Designing a minibinder against a bacterial JAB domain-containing protein

Target, a JAB domain-containing protein: MSKRLHQQIAKLALEASPEEVCGVVQEGKAIRCENKASEPTQAFLIDAETYLKYVPDTIFHSHPFGVYGFSEHDIAVAANMDLISYVYVVETDTLEKWSAEKGIEVFNKVLNR

Starting binder: GPAGRAGMFVRPPEDEEDLDDVSKFPEKVEVFDASKGEFLTYEELSEEFREELLKAIRAYVRRRRQ

This is the structural model for those sequences.
Amino acid sequence: MSKRLHQQIAKLALEASPEEVCGVVQEGKAIRCENKASEPTQAFLIDAETYLKYVPDTIFHSHPFGVYGFSEHDIAVAANMDLISYVYVVETDTLEKWSAEKGIEVFNKVLNR
Amino acid sequence: GPAGRAGMFVRPPEDEEDLDDVSKFPEKVEVFDASKGEFLTYEELSEEFREELLKAIRAYVRRRRQ
């Protein structure tokens, strides 16, 4: 997994905190989308117009506080929509990737230790 | 926690005849309700979401025709 993608998602997540950031990944680039959830500090939603604009195979979101890794709902979305999904955990600077082929992969834990 | 939940997700159908079939997209666009863990039919959608979906489909069609 690219160190650059981790850094891009982390930057976007920190800018959005305490709200969850969300978006799509295209050609190795994280593209932030507006989080349309009614409670954006606790959930993310990419609206239909945006989703159909990109028709992505890969999405990302963040957990700014209290949630570490993918939830069952995150995985259900990715699995049912045939997506690769990244989740960034702000508190630990951890990026995780889920795919149907490999399940959960953890990247770039705390680096300067 | 509930922070990982998502609302409704959409994708276009896998139909090979993309532009010729776009007028039928409301019935063929797949909608997944993350809170229920289920795909919904067009008739199960709220009127408000149907309007949002039709707007999104029209934008999608315009982009593909360019």

All structures and outcomes here are computed predictions, not measurements.

1. Does mutating binder Ala56 to Ser compromise predicted binding? Result: Yes, it does, and the starting design remains the template, the best design so far, on which each mutation is made. Ala56, in the binder's second helix, rests against target Ala48 and Glu49. With serine, the binder has no reliable placement on the target. A hydroxyl is probably costly to bury in a close contact that suits a methyl group.

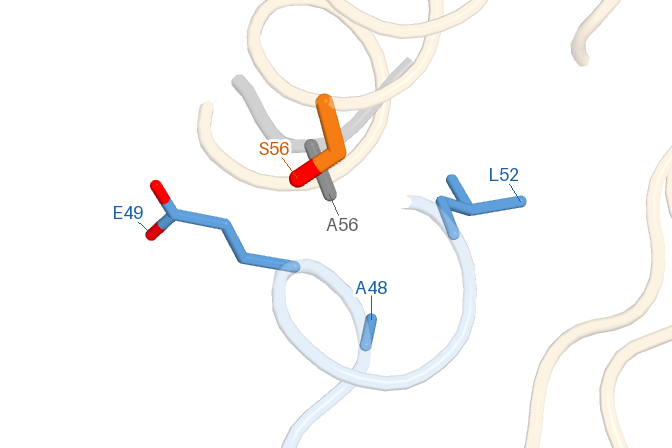
Binder Ala56 to Ser, with the old side chain gray, the new one orange, and target Ala48, Glu49 and Leu52 blue. These views use one predicted model apiece and draw its polar contacts as dashes; some don't hold up in repeat predictions, and the text doesn't count them.

2. Is binder Phe9 to Tyr a gain, a loss or neutral for predicted binding? Result: A gain, and Tyr9 joins the template. From the first strand, phenylalanine contacts target Phe44, Tyr51, Val77 and Met81, and tyrosine keeps all but Phe44. The site appears to accept an aromatic ring with a polar tip, though these contacts alone do not explain the improvement.

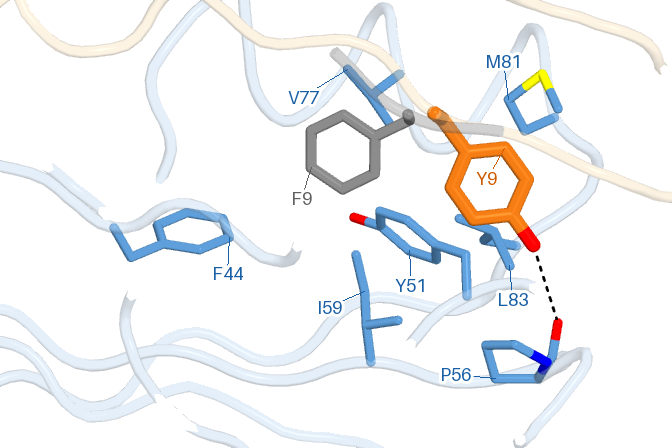
Binder Phe9 to Tyr, with target Phe44, Tyr51, Pro56, Ile59, Val77, Met81 and Leu83.

3. Is binder Phe32 to Gly expected to raise affinity? Result: No, predicted affinity falls sharply, and the template stands. Phe32, in the second strand, covers Ala76, Val77, Asn80 and Met81 on a target helix. The glycine variant finds no convincing binding position, plausibly because it uncovers this largely nonpolar patch and also loosens the strand.

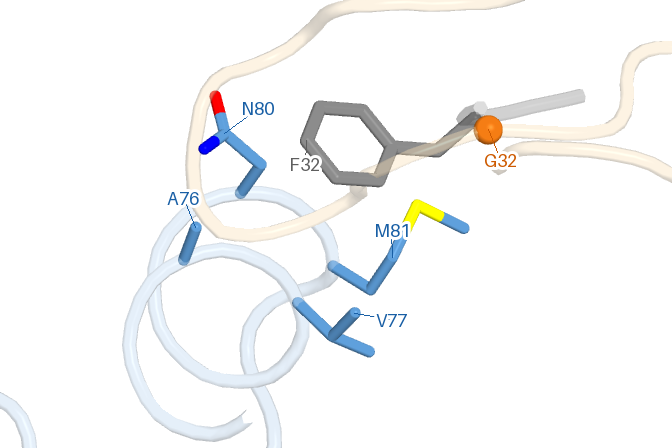
Binder Phe32 to Gly, overlaid on the template's pose, with target Ala76, Val77, Asn80 and Met81.

4. How does binder Tyr9 to Lys fare compared with the template? Result: It is predicted to fare far worse, so Tyr9 stays. The ring lies against target Tyr51, Val77 and Met81, whereas lysine leaves the complex uncertain. A flexible, charged chain is probably a poor substitute for a flat ring among these hydrophobic neighbors.

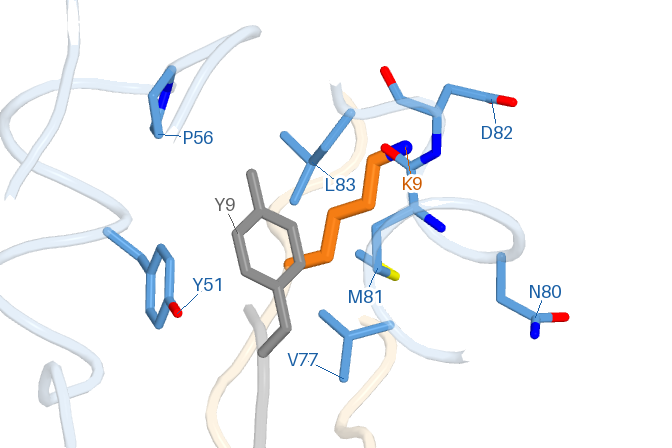
Binder Tyr9 to Lys, overlaid on the template's pose, with target residues including Tyr51, Val77 and Met81.

5. Does binder Phe32 to Ile weaken modelled binding? Result: Yes, severely, and Phe32 is retained. Its contacts with target Ala76, Val77, Asn80 and Met81 give way to an arrangement too uncertain to interpret. Since isoleucine and glycine both do badly, the patch seems to need the reach and broad face of a ring, beyond hydrophobicity alone.

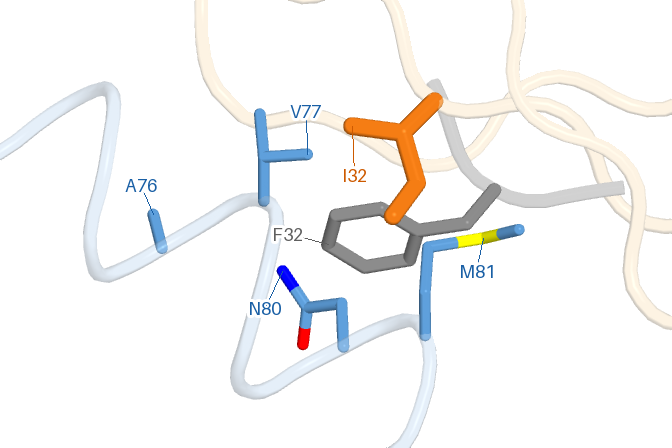
Binder Phe32 to Ile, with target Ala76, Val77, Asn80 and Met81.

6. Should binder Glu30 to Pro be labelled a gain, a loss or neutral? Result: A large predicted loss, leaving the template unchanged. Glu30 makes no consistent target contact, yet the proline variant cannot be placed with confidence. Proline restricts the backbone and lacks an amide hydrogen, so it may distort the second strand, which also carries binder Phe32.

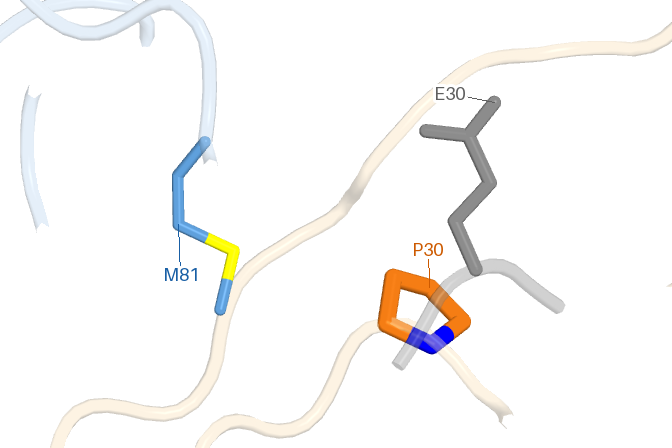
Binder Glu30 to Pro, with target Met81.

7. Does binder Tyr9 to Asp increase computed affinity? Result: No, it greatly reduces it, and the template keeps Tyr9. The ring that meets target Tyr51, Val77 and Met81 is gone, and no dependable complex emerges. Together with lysine, aspartate suggests that this site resists trading a ring for a charge of either sign.

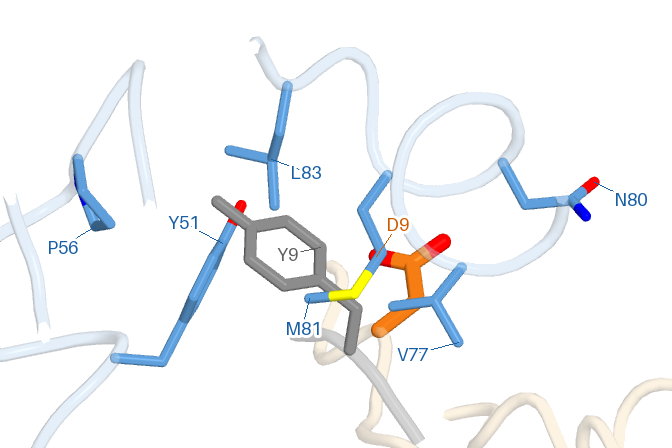
Binder Tyr9 to Asp, with target residues including Tyr51, Val77 and Met81.

8. How does binder Arg58 to Glu compare with the template? Result: It fares better in the prediction, and Glu58 is carried forward. Neither residue at this second-helix position steadily contacts the target. Elsewhere, the backbone of binder Gly1 gains a hydrogen bond to target His63, while binder Phe32 loses contact with target Ala76. The charge reversal might ease repulsion within an arginine-rich helix, but the contacts give no clear explanation.

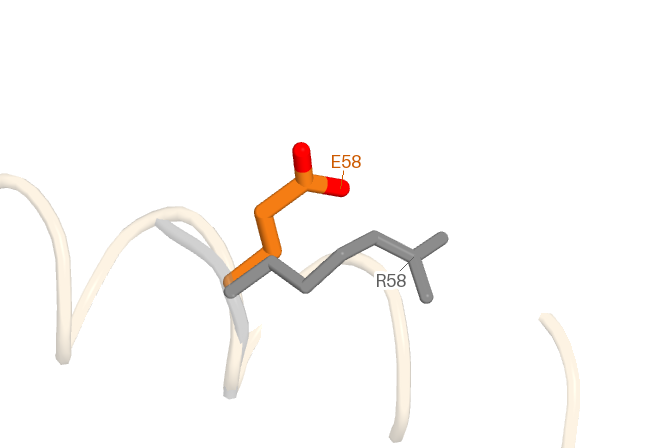
Binder Arg58 to Glu, with no target residue near enough to draw.

9. Is binding expected to suffer when binder Ile57 is mutated to Thr? Result: No, predicted binding strengthens, and Thr57 enters the template. Both side chains only graze target Leu52 from the second helix. Binder Ala34 now meets target His73, and the bond from binder Gly1 to target His63 disappears. Any benefit of the smaller, more polar residue is probably indirect.

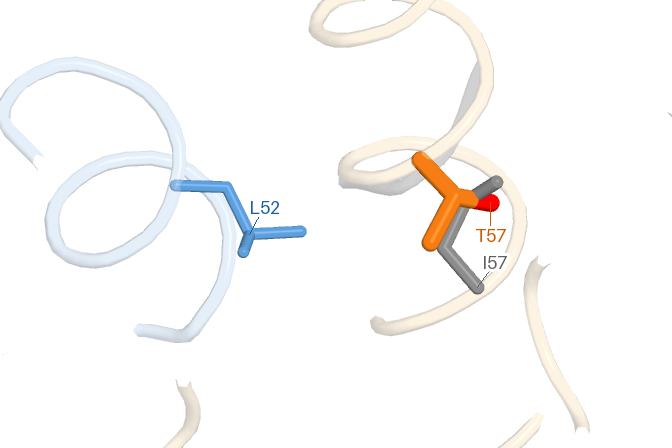
Binder Ile57 to Thr, with target Leu52.

10. For modelled binding, is binder Arg63 to Ala a gain, a loss or neutral? Result: A loss, so Arg63 remains. From the second helix, arginine hydrogen-bonds to the backbone of target Leu52 and lies along target Lys53. Alanine holds neither contact, and binder Ala34 also parts from target His73. The long side chain and its hydrogen-bond donors likely help anchor this end of the helix.

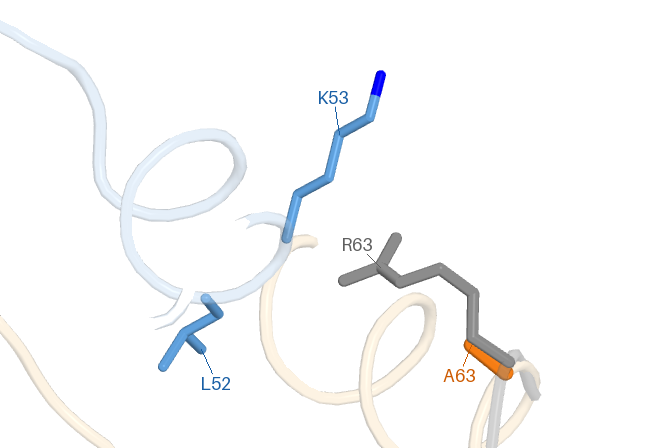
Binder Arg63 to Ala, with target Leu52 and Lys53.

11. Is binder Ala34 to Pro a mutation that raises predicted affinity? Result: Yes, and the template takes on Pro34. In this loop, alanine touches target His73 and hydrogen-bonds to it through the binder backbone. Proline gives up that bond but contacts both His73 and target Val77. Binder Arg5 gains contact with target Ala43 and a backbone-to-backbone hydrogen bond with target Phe44, which binder Ala6 now also touches. Binder Arg11 loses its salt bridge to target Asp82. Proline may help by stiffening the loop and adding nonpolar surface.

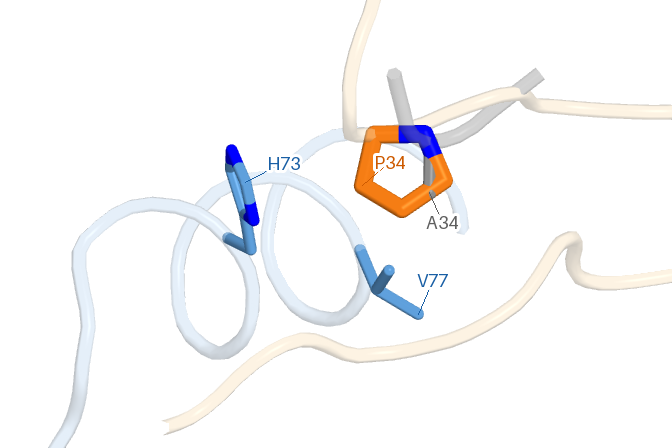
Binder Ala34 to Pro, with target His73 and Val77.

12. How well does binder Tyr9 to Trp do relative to the template? Result: It is predicted to do worse and is set aside. In the current template, Tyr9 contacts target Tyr51, Val77, Met81 and Leu83 and hydrogen-bonds to the backbone of target Pro56. Tryptophan loses that bond and Leu83, while reaching target Phe44, Leu45, Ile46 and Ile59. Binder Arg11 gains polar links to target Asn80 and Asp82, but binder Arg5 and Ala6 lose their links to Phe44, and binder Val10 leaves Tyr51. The larger ring seems to make its new contacts at its neighbors' expense.

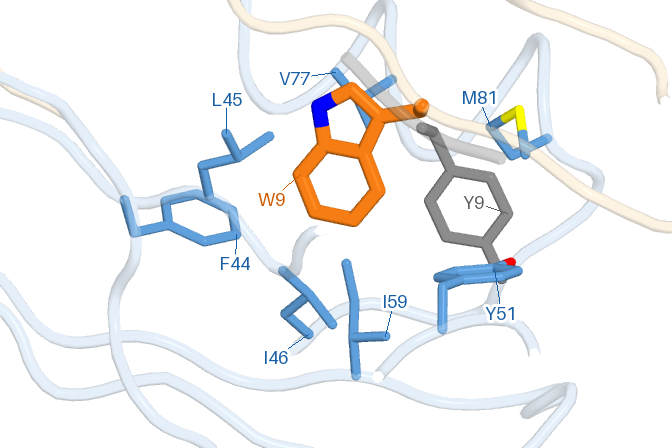
Binder Tyr9 to Trp, with target Phe44, Leu45, Ile46, Tyr51, Ile59, Val77 and Met81.

13. Does binder Val10 to Ile compromise computed binding? Result: Yes, so the template keeps Val10. Both residues contact target Ala48, Tyr51 and Leu52 from the first strand. Binder Arg11 regains its salt bridge with target Asp82, while binder Arg5 loses target Ala43. The extra carbon may crowd a snug site, although the contacts do not settle the cause.

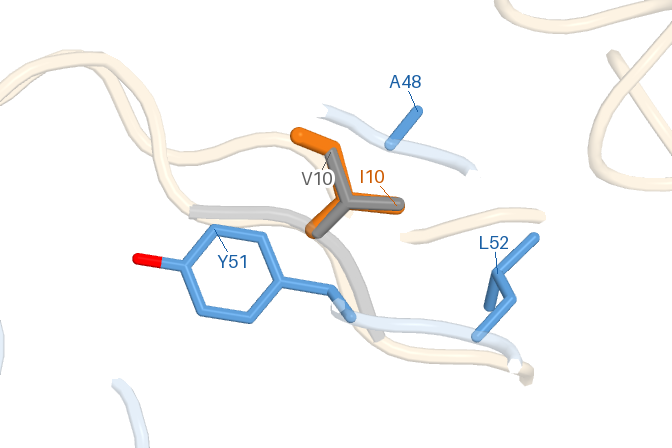
Binder Val10 to Ile, with target Ala48, Tyr51 and Leu52.

14. Does binder Met8 to Phe count as a gain, a loss or neutral? Result: A large loss in predicted binding, and Met8 stays. This loop methionine only brushes target Ile46 and Tyr51, and phenylalanine adds just a light touch on target Leu45. Meanwhile, binder Arg5 and Ala6 lose their hold on the target's Ala43 and Phe44 segment. The rigid ring may push the binder's loop out of position.

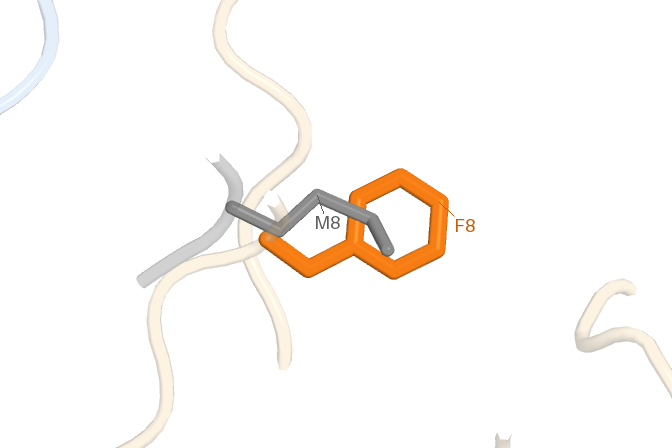
Binder Met8 to Phe, with no target residue drawn.

15. Does binder Pro12 to Leu improve expected affinity? Result: No, predicted affinity drops steeply, and Pro12 is kept. Just after the first strand, proline nestles against target Leu52 and Val55. With leucine, the binder's position becomes uncertain. Both residues are nonpolar, so proline's compact shape or backbone constraint is probably what matters.

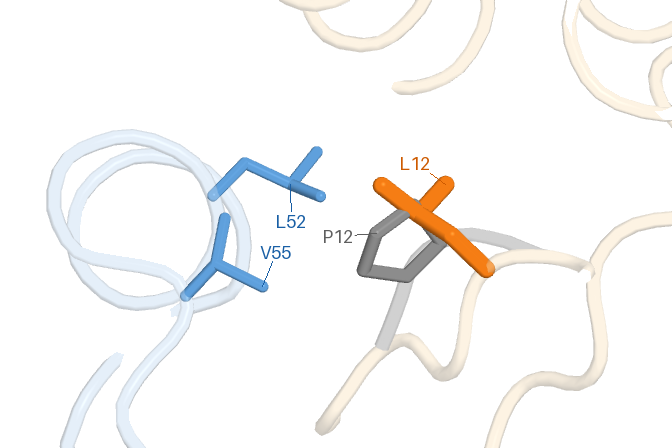
Binder Pro12 to Leu, with target Leu52 and Val55.

16. How does binder Tyr60 to Arg fare beside the template? Result: Far worse in the prediction, so Tyr60 remains. Tyrosine leans on target Leu52 from the second helix, while the arginine variant yields no trustworthy arrangement. Leucine offers no partner for a charge and likely favors the aromatic face.

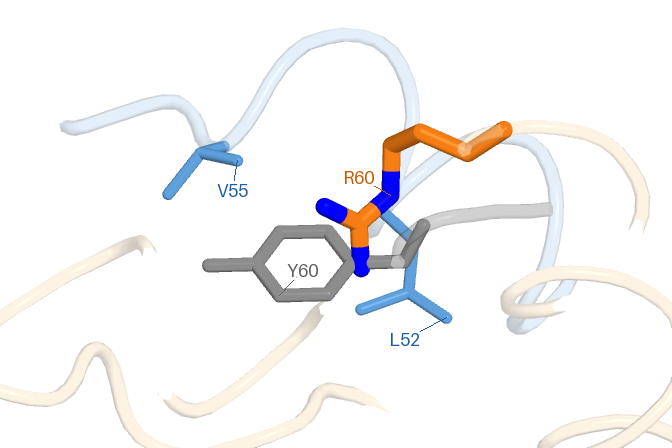
Binder Tyr60 to Arg, with target Leu52 and Val55.

17. Does binder Leu53 to Ile impair predicted binding? Result: No, it is about the same, and the template is unchanged. Either side chain only skims target Ala48 from the second helix, and binder Tyr9 adds a contact with target Ile59 without evident benefit. Such a marginal contact apparently tolerates a similar nonpolar shape.

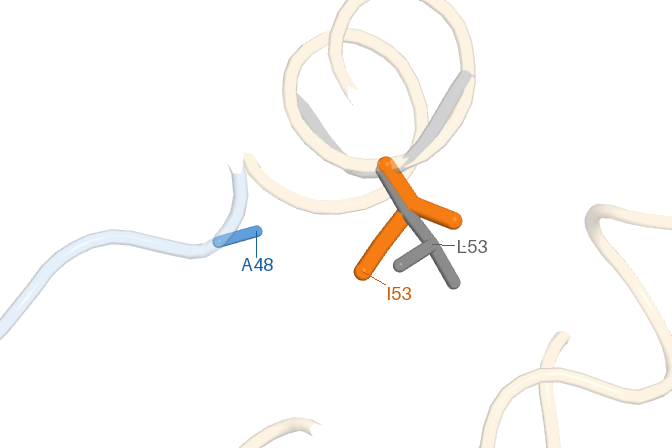
Binder Leu53 to Ile, with target Ala48.

The best design overall comes from trial 11 and combines Phe9 to Tyr, Ala34 to Pro, Ile57 to Thr and Arg58 to Glu. It is predicted to be far better than the starting binder, with a confidently modelled interface.

Final binder: GPAGRAGMYVRPPEDEEDLDDVSKFPEKVEVFDPSKGEFLTYEELSEEFREELLKATEAYVRRRRQ

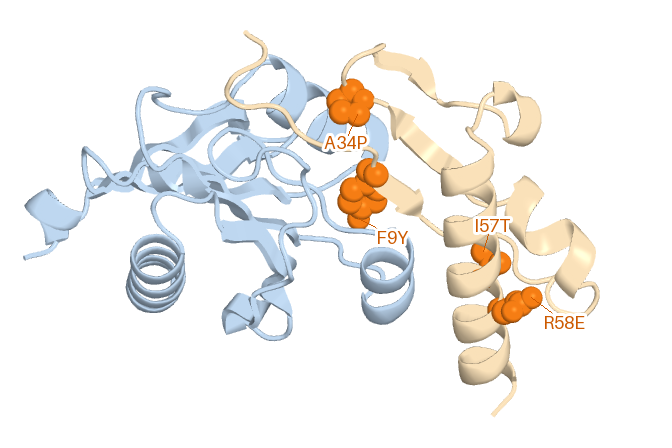
The final complex, with the target pale blue, the binder pale orange and side chains that differ from the start as orange spheres.

Against this target, the predictions favor closely fitted, largely nonpolar contacts on two helical patches. Binder position 9 bridges them, touching target Tyr51 on one and Val77 and Met81 on the other. Tyrosine does best of the residues tried there, and in the final design it also hydrogen-bonds to the backbone of target Pro56. Along the target helix from His73 to Met81, the favored binder residues are aromatic Phe32 and rigid Pro34. Around target Ala48 and Leu52, they are compact Val10 and Pro12, small Ala56, aromatic Tyr60 and long, hydrogen-bonding Arg63.

Binder Arg11 and Phe39 also contact target Met81, and binder Gly4, Arg5 and Gly7 form backbone hydrogen bonds with the target loop containing Gln42 and Phe44, though no trial mutates these positions. Outside the main contacts, the predictions favor binder Thr57 and Glu58, for unclear reasons. They disfavor replacing the binder's rings at 9 or 60 with charges, removing the ring at 32, adding bulk at 8, 9, 10 or 12, introducing a hydroxyl at 56, shortening Arg63, and placing proline in the strand at 30.